# Substitutions in a nanobody modelled against cork oak Ribonuclease 3-like protein 2

The starting design was a 125-residue nanobody whose CDR loops lay across a helix and neighbouring strand of Ribonuclease 3-like protein 2 from *Quercus suber*, represented by what may be a single domain. All structures and binding outcomes were computed, and none was measured. Numbering is sequential along each chain.

Target sequence: MPTNVGRLDFSFGLNKSFEIDGAKQKLHELCGKKKWPKPIYSLEKDEGPPQDKKYVSSVQIPTVDDILYIEGDEKSTVKEAQNSAASWIICALQESNYL

Starting nanobody: DVQLVESGGGLVNPGGSLRLSCAASGRTFSVNTMGWFRQAPGKEREFVVAISYNGKTYDAVSLEGRFTISRDNAKNTVYLQINSLRPEDTAVYYCASASPFNRRSYSEEEAYDYWGQGTLVTVSS

Here is the predicted structure of the unmutated complex.
């Protein structure tokens, strides 16, 4: 049975943002339940002038069987970029039946 | 699993435009990267363009930006807009789907797990 009781609408719009509130914490808890390593975030893009910064974060979970990796959406802060990456990897895990 | 069915191919005049559609079904469409490839007669299949789950696009540089990919989530459909058609664009065009956890470049056929049957585009000479 799936252990995840909540799911955002993944109607899959280009340029439609979806975000899971508190996705980083939710991903951390999910990794604990699965006995997976803690997620690792990396800054993949850091561009633009100080008043118009553009960040992209990735997230990686190096399980014993696979390295699970997703890049998030471009955001104006690192925190938002990390939350986006976490949101997308949770979605991908649900859709790929890892949960 | 994902099932892909291409449509919209046909005969067009040089300089014209054409929009191909790829109807996708299956539970993983939302998070997959979708790509278009083509195979001209007597040639190997080559990468055209791809779009990731978050809207990032990947283009074959040699095609000079004449090929634009988009996706419409309400219809579970990916489109390929082909502009300024040339006779060398004559090919069978294939839609393909790759896992979000794919580790290969999206320009590589090996990145893609599911393929459509293709749709023929013929540009008159």
């Amino acid at each position: 049975m799936p252990t995840n009781v909540g799911r955002l609408d993944f109607s899959f719009g280009l340029n439609k943002s979806f975000e899971i509130d508190g996705a980083k914490q939710k991903l951390h808890e999910l990794c604990g339940k699965k006995k997976w390593p803690k997620p690792i975030y990396s800054l993949e893009k850091d561009e633009g002038p100080p008043q118009d910064k553009k960040y992209v974060s990735s997230v990686q979970i190096p399980t014993v069987d696979d390295i699970l990796y997703i890049e998030g959406d471009e955001k104006s802060t690192v925190k938002e970029a990390q939350n986006s990456a976490a949101s997308w990897i949770i979605c991908a895990l649900q859709e790929s039946n890892y949960l | 699993d994902v099932q892909l069915v291409e449509s919209g191919g046909g005969l067009v005049n040089p300089g014209g435009s054409l929009r191909l559609s790829c109807a996708a079904s299956g539970r993983t469409f939302s998070v997959n990267t979708m790509g278009w490839f083509r195979q001209a007669p007597g040639k190997e299949r080559e990468f055209v363009v791809a779009i990731s789950y978050n809207g990032k696009t990947y283009d074959a540089v040699s095609l000079e930006g004449r090929f634009t990919i988009s996706r419409d989530n309400a219809k579970n459909t990916v489109y390929l807009q082909i502009n300024s058609l040339r006779p060398e664009d004559t090919a069978v065009y294939y839609c393909a789907s790759a896992s979000p956890f794919n580790r290969r470049s999206y320009s590589e056929e090996e990145a893609y797990d599911y393929w459509g049957q293709g749709t023929l585009v013929t540009v008159s000479s």

In CDR1, Thr28 and Val31 met the target helix around Glu95. In CDR2, Tyr53 rested against target Ile70 and Trp88 and hydrogen-bonded to the Glu71 backbone. In CDR3, Pro100 touched target Ala92, while Phe101 covered a hydrophobic patch formed by Leu68, Ile70, Ile89, Ala92, Leu93 and Tyr98. Each trial was compared with the parent sequence, the best design up to that point.

## V31T + G55R

The call for V31T + G55R was that predicted binding went up. Thr31 kept valine's contacts with target Cys91, Ala92 and Glu95, added Trp88, and hydrogen-bonded to Glu95 through both side chain and backbone. Threonine offers a hydroxyl on a valine-like frame, which plausibly suited this partly polar site. Arg55 reached target Lys16, and binder Ser30 gained a backbone hydrogen bond to Glu95 as the nanobody resettled. Both substitutions were carried forward, their contributions unseparated.

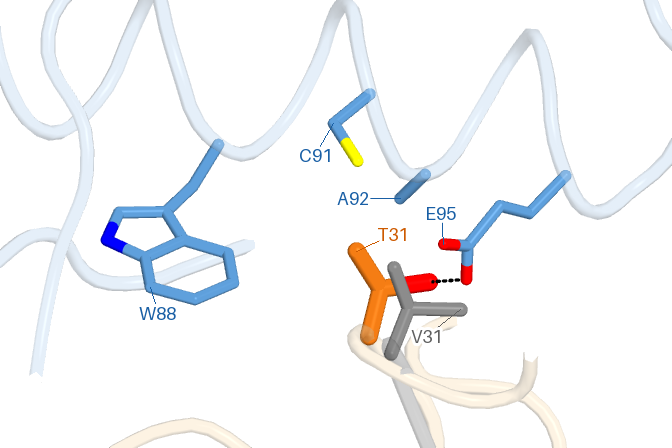
V31T beside target Trp88, Cys91, Ala92 and Glu95, with the old side chain gray, the new one orange and target residues blue. Dashes in these pictures mark polar contacts in a single prediction; the text follows the consensus of the predictions, so the two can differ.

## P100N

P100N was flagged as probably far looser than the parent sequence. Pro100 had lain against target Ile70 and Ala92, whereas the asparagine variant could not be placed reliably. Proline probably supplied both a compact nonpolar surface and a restraint on CDR3.

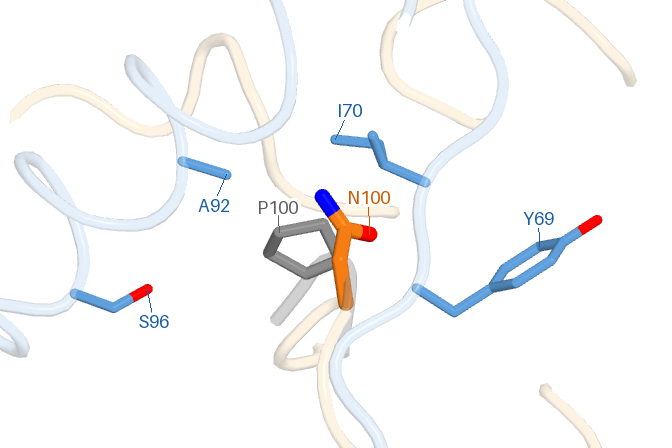
P100N with target Tyr69, Ile70, Ala92 and Ser96.

## R27Q + F101L

What R27Q + F101L did to predicted binding was weaken it. Gln27 lost arginine's hydrogen bond to the target Glu95 backbone. Leu101 retained much of the hydrophobic patch and formed a backbone hydrogen bond with target Tyr69, but no longer reached Leu93. Either loss could have been responsible.

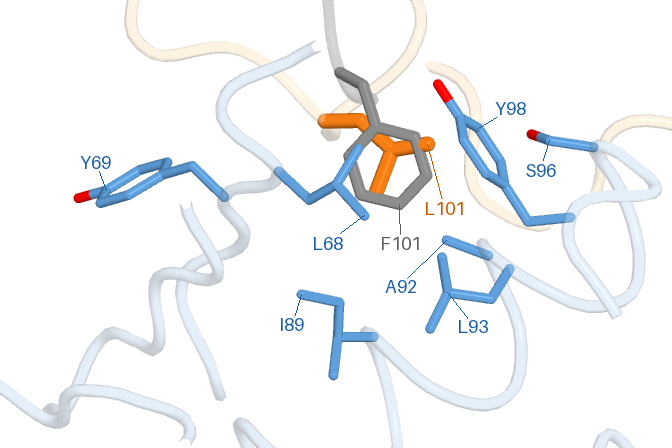
F101L with target Leu68, Tyr69, Ile89, Ala92, Leu93 and Tyr98.

## Y53E + R55Y

For Y53E + R55Y, predicted binding fell steeply, and no dependable arrangement emerged. Glutamate replaced the ring against target Ile70 and Trp88 with a charge unable to donate a hydrogen bond to the Glu71 backbone. This seemed a likely cause, although replacing Arg55 beside target Lys16 may also have mattered.

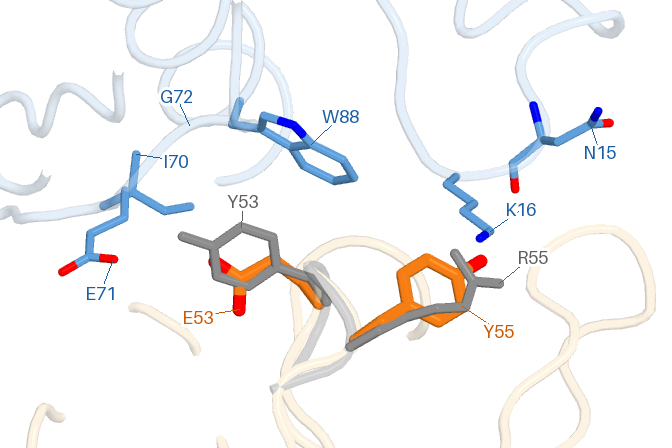
Y53E + R55Y laid onto the earlier design's pose, with target Lys16, Ile70, Glu71 and Trp88.

## Y53F + F101L

Y53F + F101L registered as probably much looser than the parent sequence, and its placement was uncertain. Because Leu101 had still docked alongside Gln27, suspicion fell on Phe53, which lacked the hydroxyl needed to bond with the target Glu71 backbone.

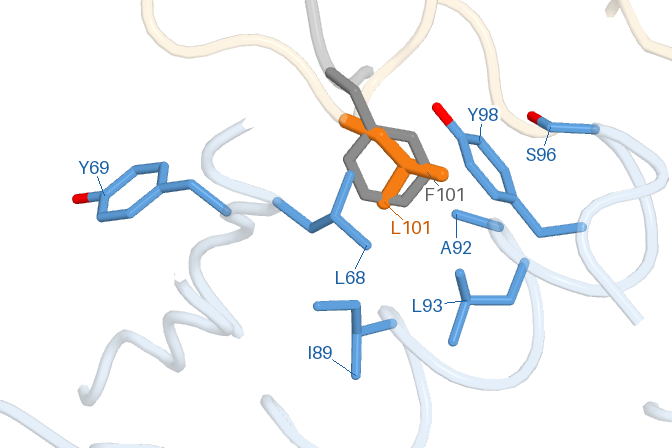
F101L among target Leu68, Ile89, Ala92, Leu93 and Tyr98.

## N32S + Y53H

The effect of N32S + Y53H was to strengthen predicted binding. His53 preserved tyrosine's contacts with target Ile70 and Trp88 and its bond to the Glu71 backbone, using a smaller ring in an adjusted pose. Ser32 only grazed target Glu95, where asparagine had made no consistent contact. Both substitutions entered the parent sequence.

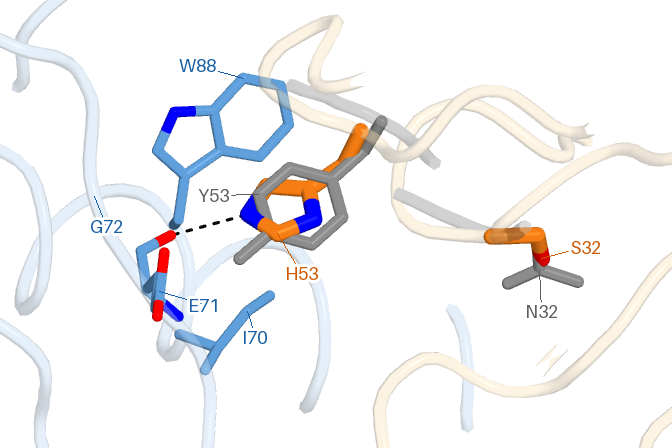
Y53H + N32S with target Ile70, Glu71, Gly72 and Trp88.

## T31D + F101Y

The verdict on T31D + F101Y was a large drop in predicted binding, without a credible docking geometry. Aspartate would bring negative charge beside target Glu95, and tyrosine a hydroxyl to the hydrophobic patch around Leu93. Either could have disrupted the interface.

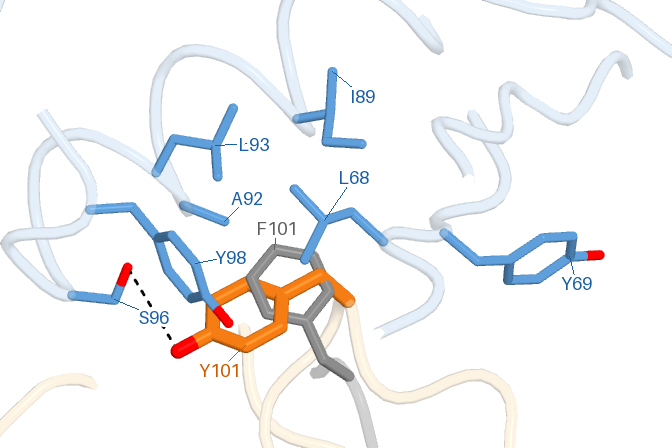
F101Y with target Leu68, Ile89, Ala92, Leu93 and Tyr98.

## H53Y

The reversion H53Y was marked as probably looser than the parent sequence. With Ser32 held constant, this isolated a preference for histidine. The nanobody moved, but both rings engaged target Ile70, Trp88 and the Glu71 backbone, so the contacts did not explain the difference.

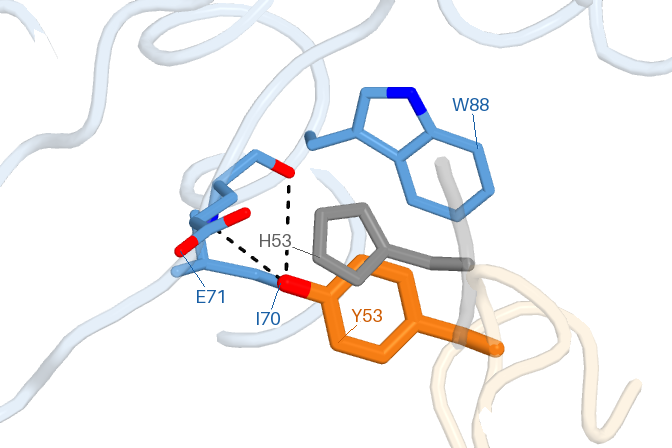
H53Y with target Ile70, Glu71 and Trp88.

## T31Y + R103I

T31Y + R103I greatly weakened predicted binding. Tyr31 touched the same helix residues as threonine but lost the hydrogen bonds to target Glu95, as did binder Arg27. Ile103 met target Tyr69 where arginine had met Ile67, and binder Phe101 lost Tyr69. The bulky ring may have displaced CDR1, though it was not tested alone.

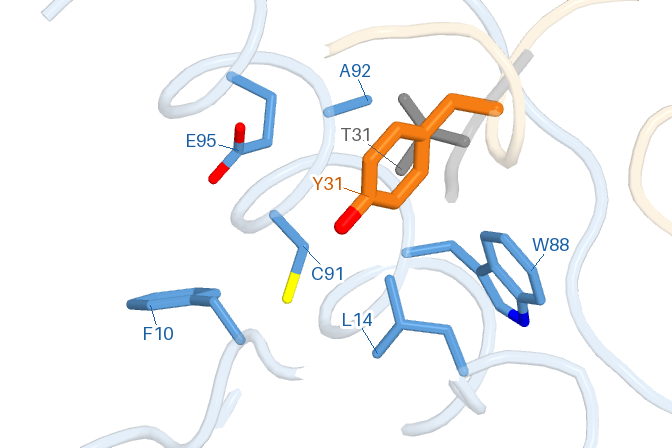
T31Y with target Trp88, Cys91, Ala92 and Glu95.

## R27H + F101N

Predicted binding for R27H + F101N was sharply down. His27 merely brushed target Glu95, without arginine's hydrogen bond. Asn101 bonded to target Asp66 but kept only Leu68 of the hydrophobic patch. New polar contacts, including a backbone bond between binder Pro100 and target Tyr69, apparently could not compensate.

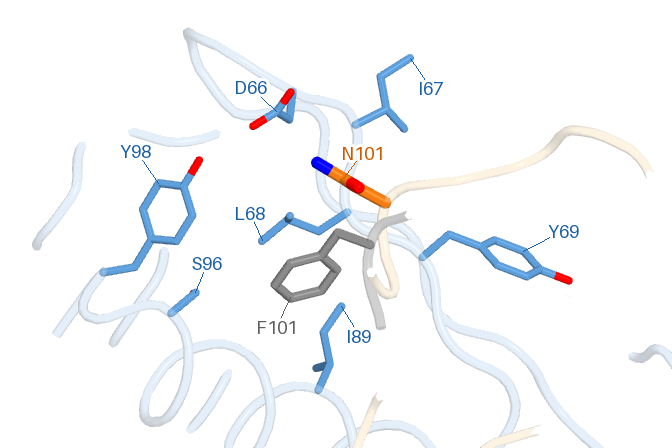
F101N with target Asp66, Leu68, Tyr69, Ile89 and Tyr98.

## S105P

S105P was flagged as probably tighter than the parent sequence. Neither serine nor proline made lasting contact with the target, so no direct interaction accounted for the gain. The binder's orientation changed, and proline may have stiffened CDR3 in a favorable shape. It was carried forward.

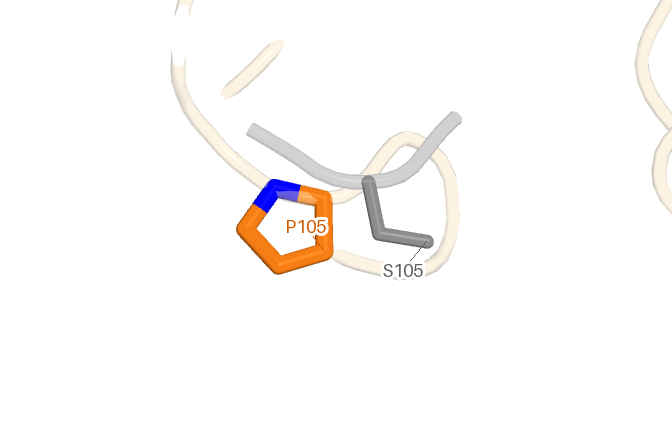
S105P, with no target residue near enough to be drawn.

## P100H

What P100H did to predicted binding was weaken it severely. His100 kept target Ala92 and added Ile70, yet binder Arg27, Ser30 and Thr31 each lost a backbone-mediated hydrogen bond with target Glu95. As with asparagine, removing proline may have altered CDR3, here with consequences extending to CDR1.

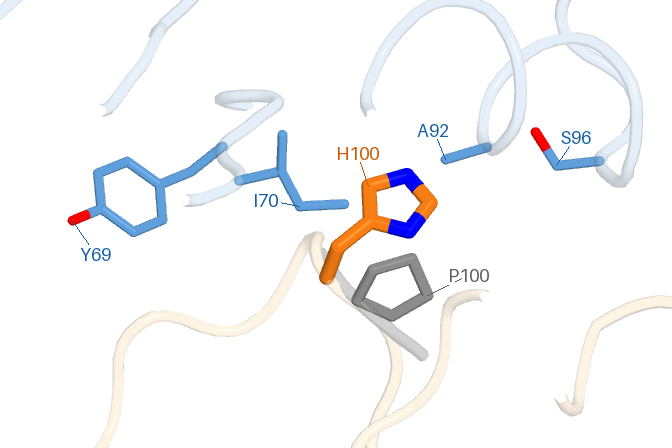
P100H with target Tyr69, Ile70, Ala92 and Ser96.

## R27H + T31N

The call for R27H + T31N was that predicted binding went far down. Asn31 retained a side-chain hydrogen bond to target Glu95 but lost its backbone bond and the Cys91 contact. His27 and binder Ser30 also lacked the parent's backbone-mediated bonds with Glu95. Polarity alone seemed insufficient to keep CDR1 seated.

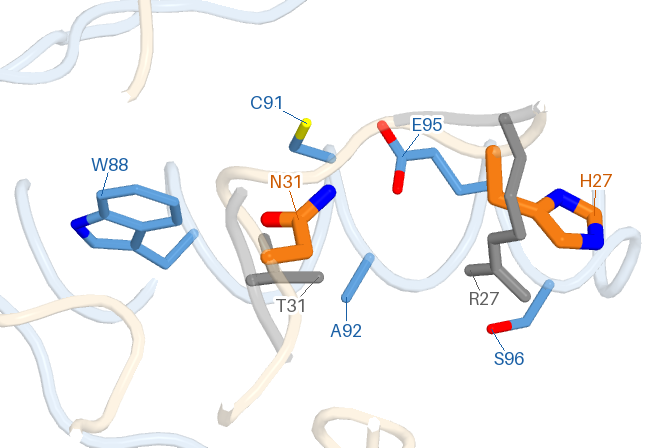
T31N + R27H with target Trp88, Cys91, Ala92 and Glu95.

## F101Y + R103S

F101Y + R103S came out as probably far looser than the parent sequence. Tyr101 kept only target Leu68, and binder Ser30 lost its backbone bond to Glu95. Since Arg103 had only skimmed target Ile67, poor accommodation of the tyrosine hydroxyl seemed the likelier explanation.

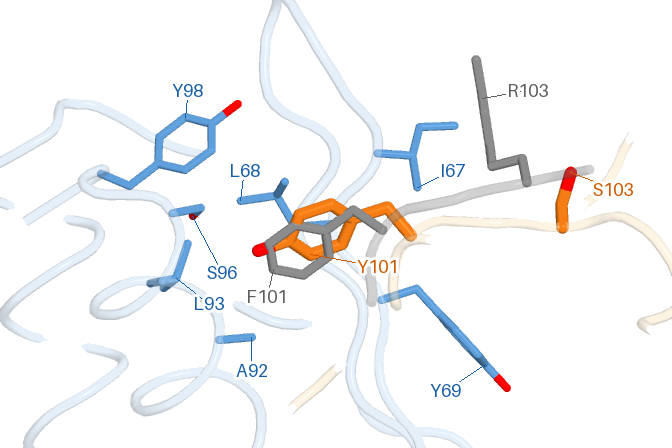
F101Y + R103S with target Ile67, Leu68, Tyr69, Leu93 and Tyr98.

## R55G + Y106A

R55G + Y106A reduced predicted binding greatly. Arg55 had by then only a marginal contact with target Lys16, and Tyr106 had no persistent one. The nanobody repositioned: its Ser30 lost the backbone bond to target Glu95, while its Arg27 and Arg103 gained Asn97 and Tyr69, respectively. Direct contacts explained little, and altered loop structure was a possibility.

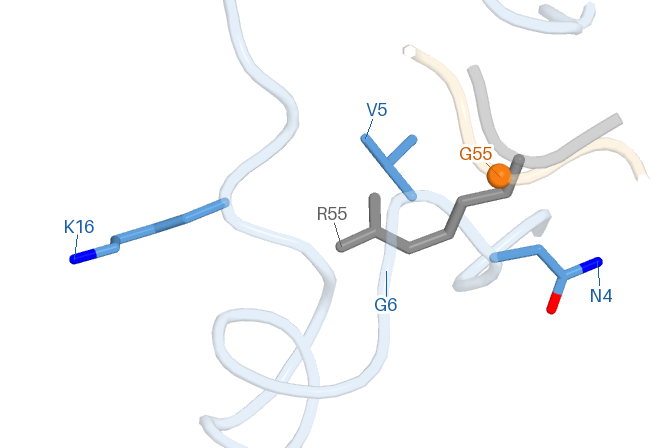
R55G with target Asn4, Val5, Gly6 and Lys16.

## H53F + F101I

For H53F + F101I, predicted binding dropped heavily, and the complex could not be modelled convincingly. Phe53 could not reproduce histidine's bond to the target Glu71 backbone, and branched Ile101 may have covered the hydrophobic patch less well than a flat ring. Their effects could not be separated.

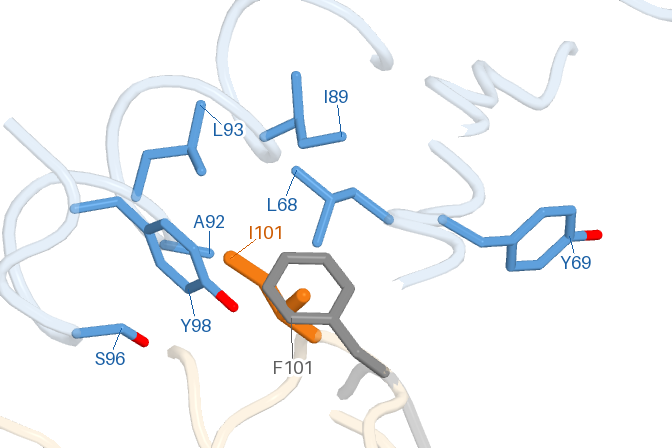
F101I with target Leu68, Ile89, Ala92, Leu93 and Tyr98.

## The resulting design and the target's preferences

The best design carried V31T, N32S, Y53H, G55R and S105P. Its predicted binding was far stronger than that of the starting nanobody, and its interface was modelled with confidence.

Final nanobody: DVQLVESGGGLVNPGGSLRLSCAASGRTFSTSTMGWFRQAPGKEREFVVAISHNRKTYDAVSLEGRFTISRDNAKNTVYLQINSLRPEDTAVYYCASASPFNRRPYSEEEAYDYWGQGTLVTVSS

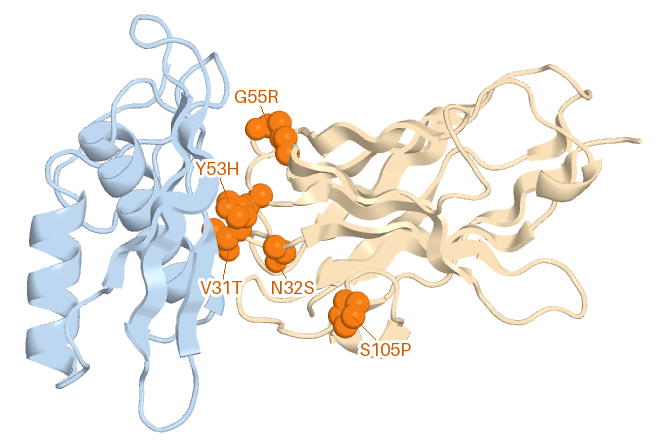
The final complex, with the target pale blue, the binder pale orange and side chains differing from the start as orange spheres.

The predictions favored three anchors. At target Glu95, they favored hydrogen bonds from binder Arg27, Ser30 and Thr31, with a small, branched, hydroxyl-bearing residue at position 31. At target Ile70 and Trp88, they favored a ring at binder position 53 able to bond to the Glu71 backbone, histidine more than tyrosine. At the hydrophobic patch around target Leu68, Ile89 and Leu93, they favored Phe101: every variant replacing it fared worse, although each carried another substitution.

Within CDR3, the predictions also favored Pro100 against target Ala92 and Pro105 away from the interface. They argued against replacing Pro100 and, less directly because the substitutions were paired, against losing Arg27, placing acidic or bulky residues at 31, removing the hydrogen-bond donor at 53, or adding polarity at 101.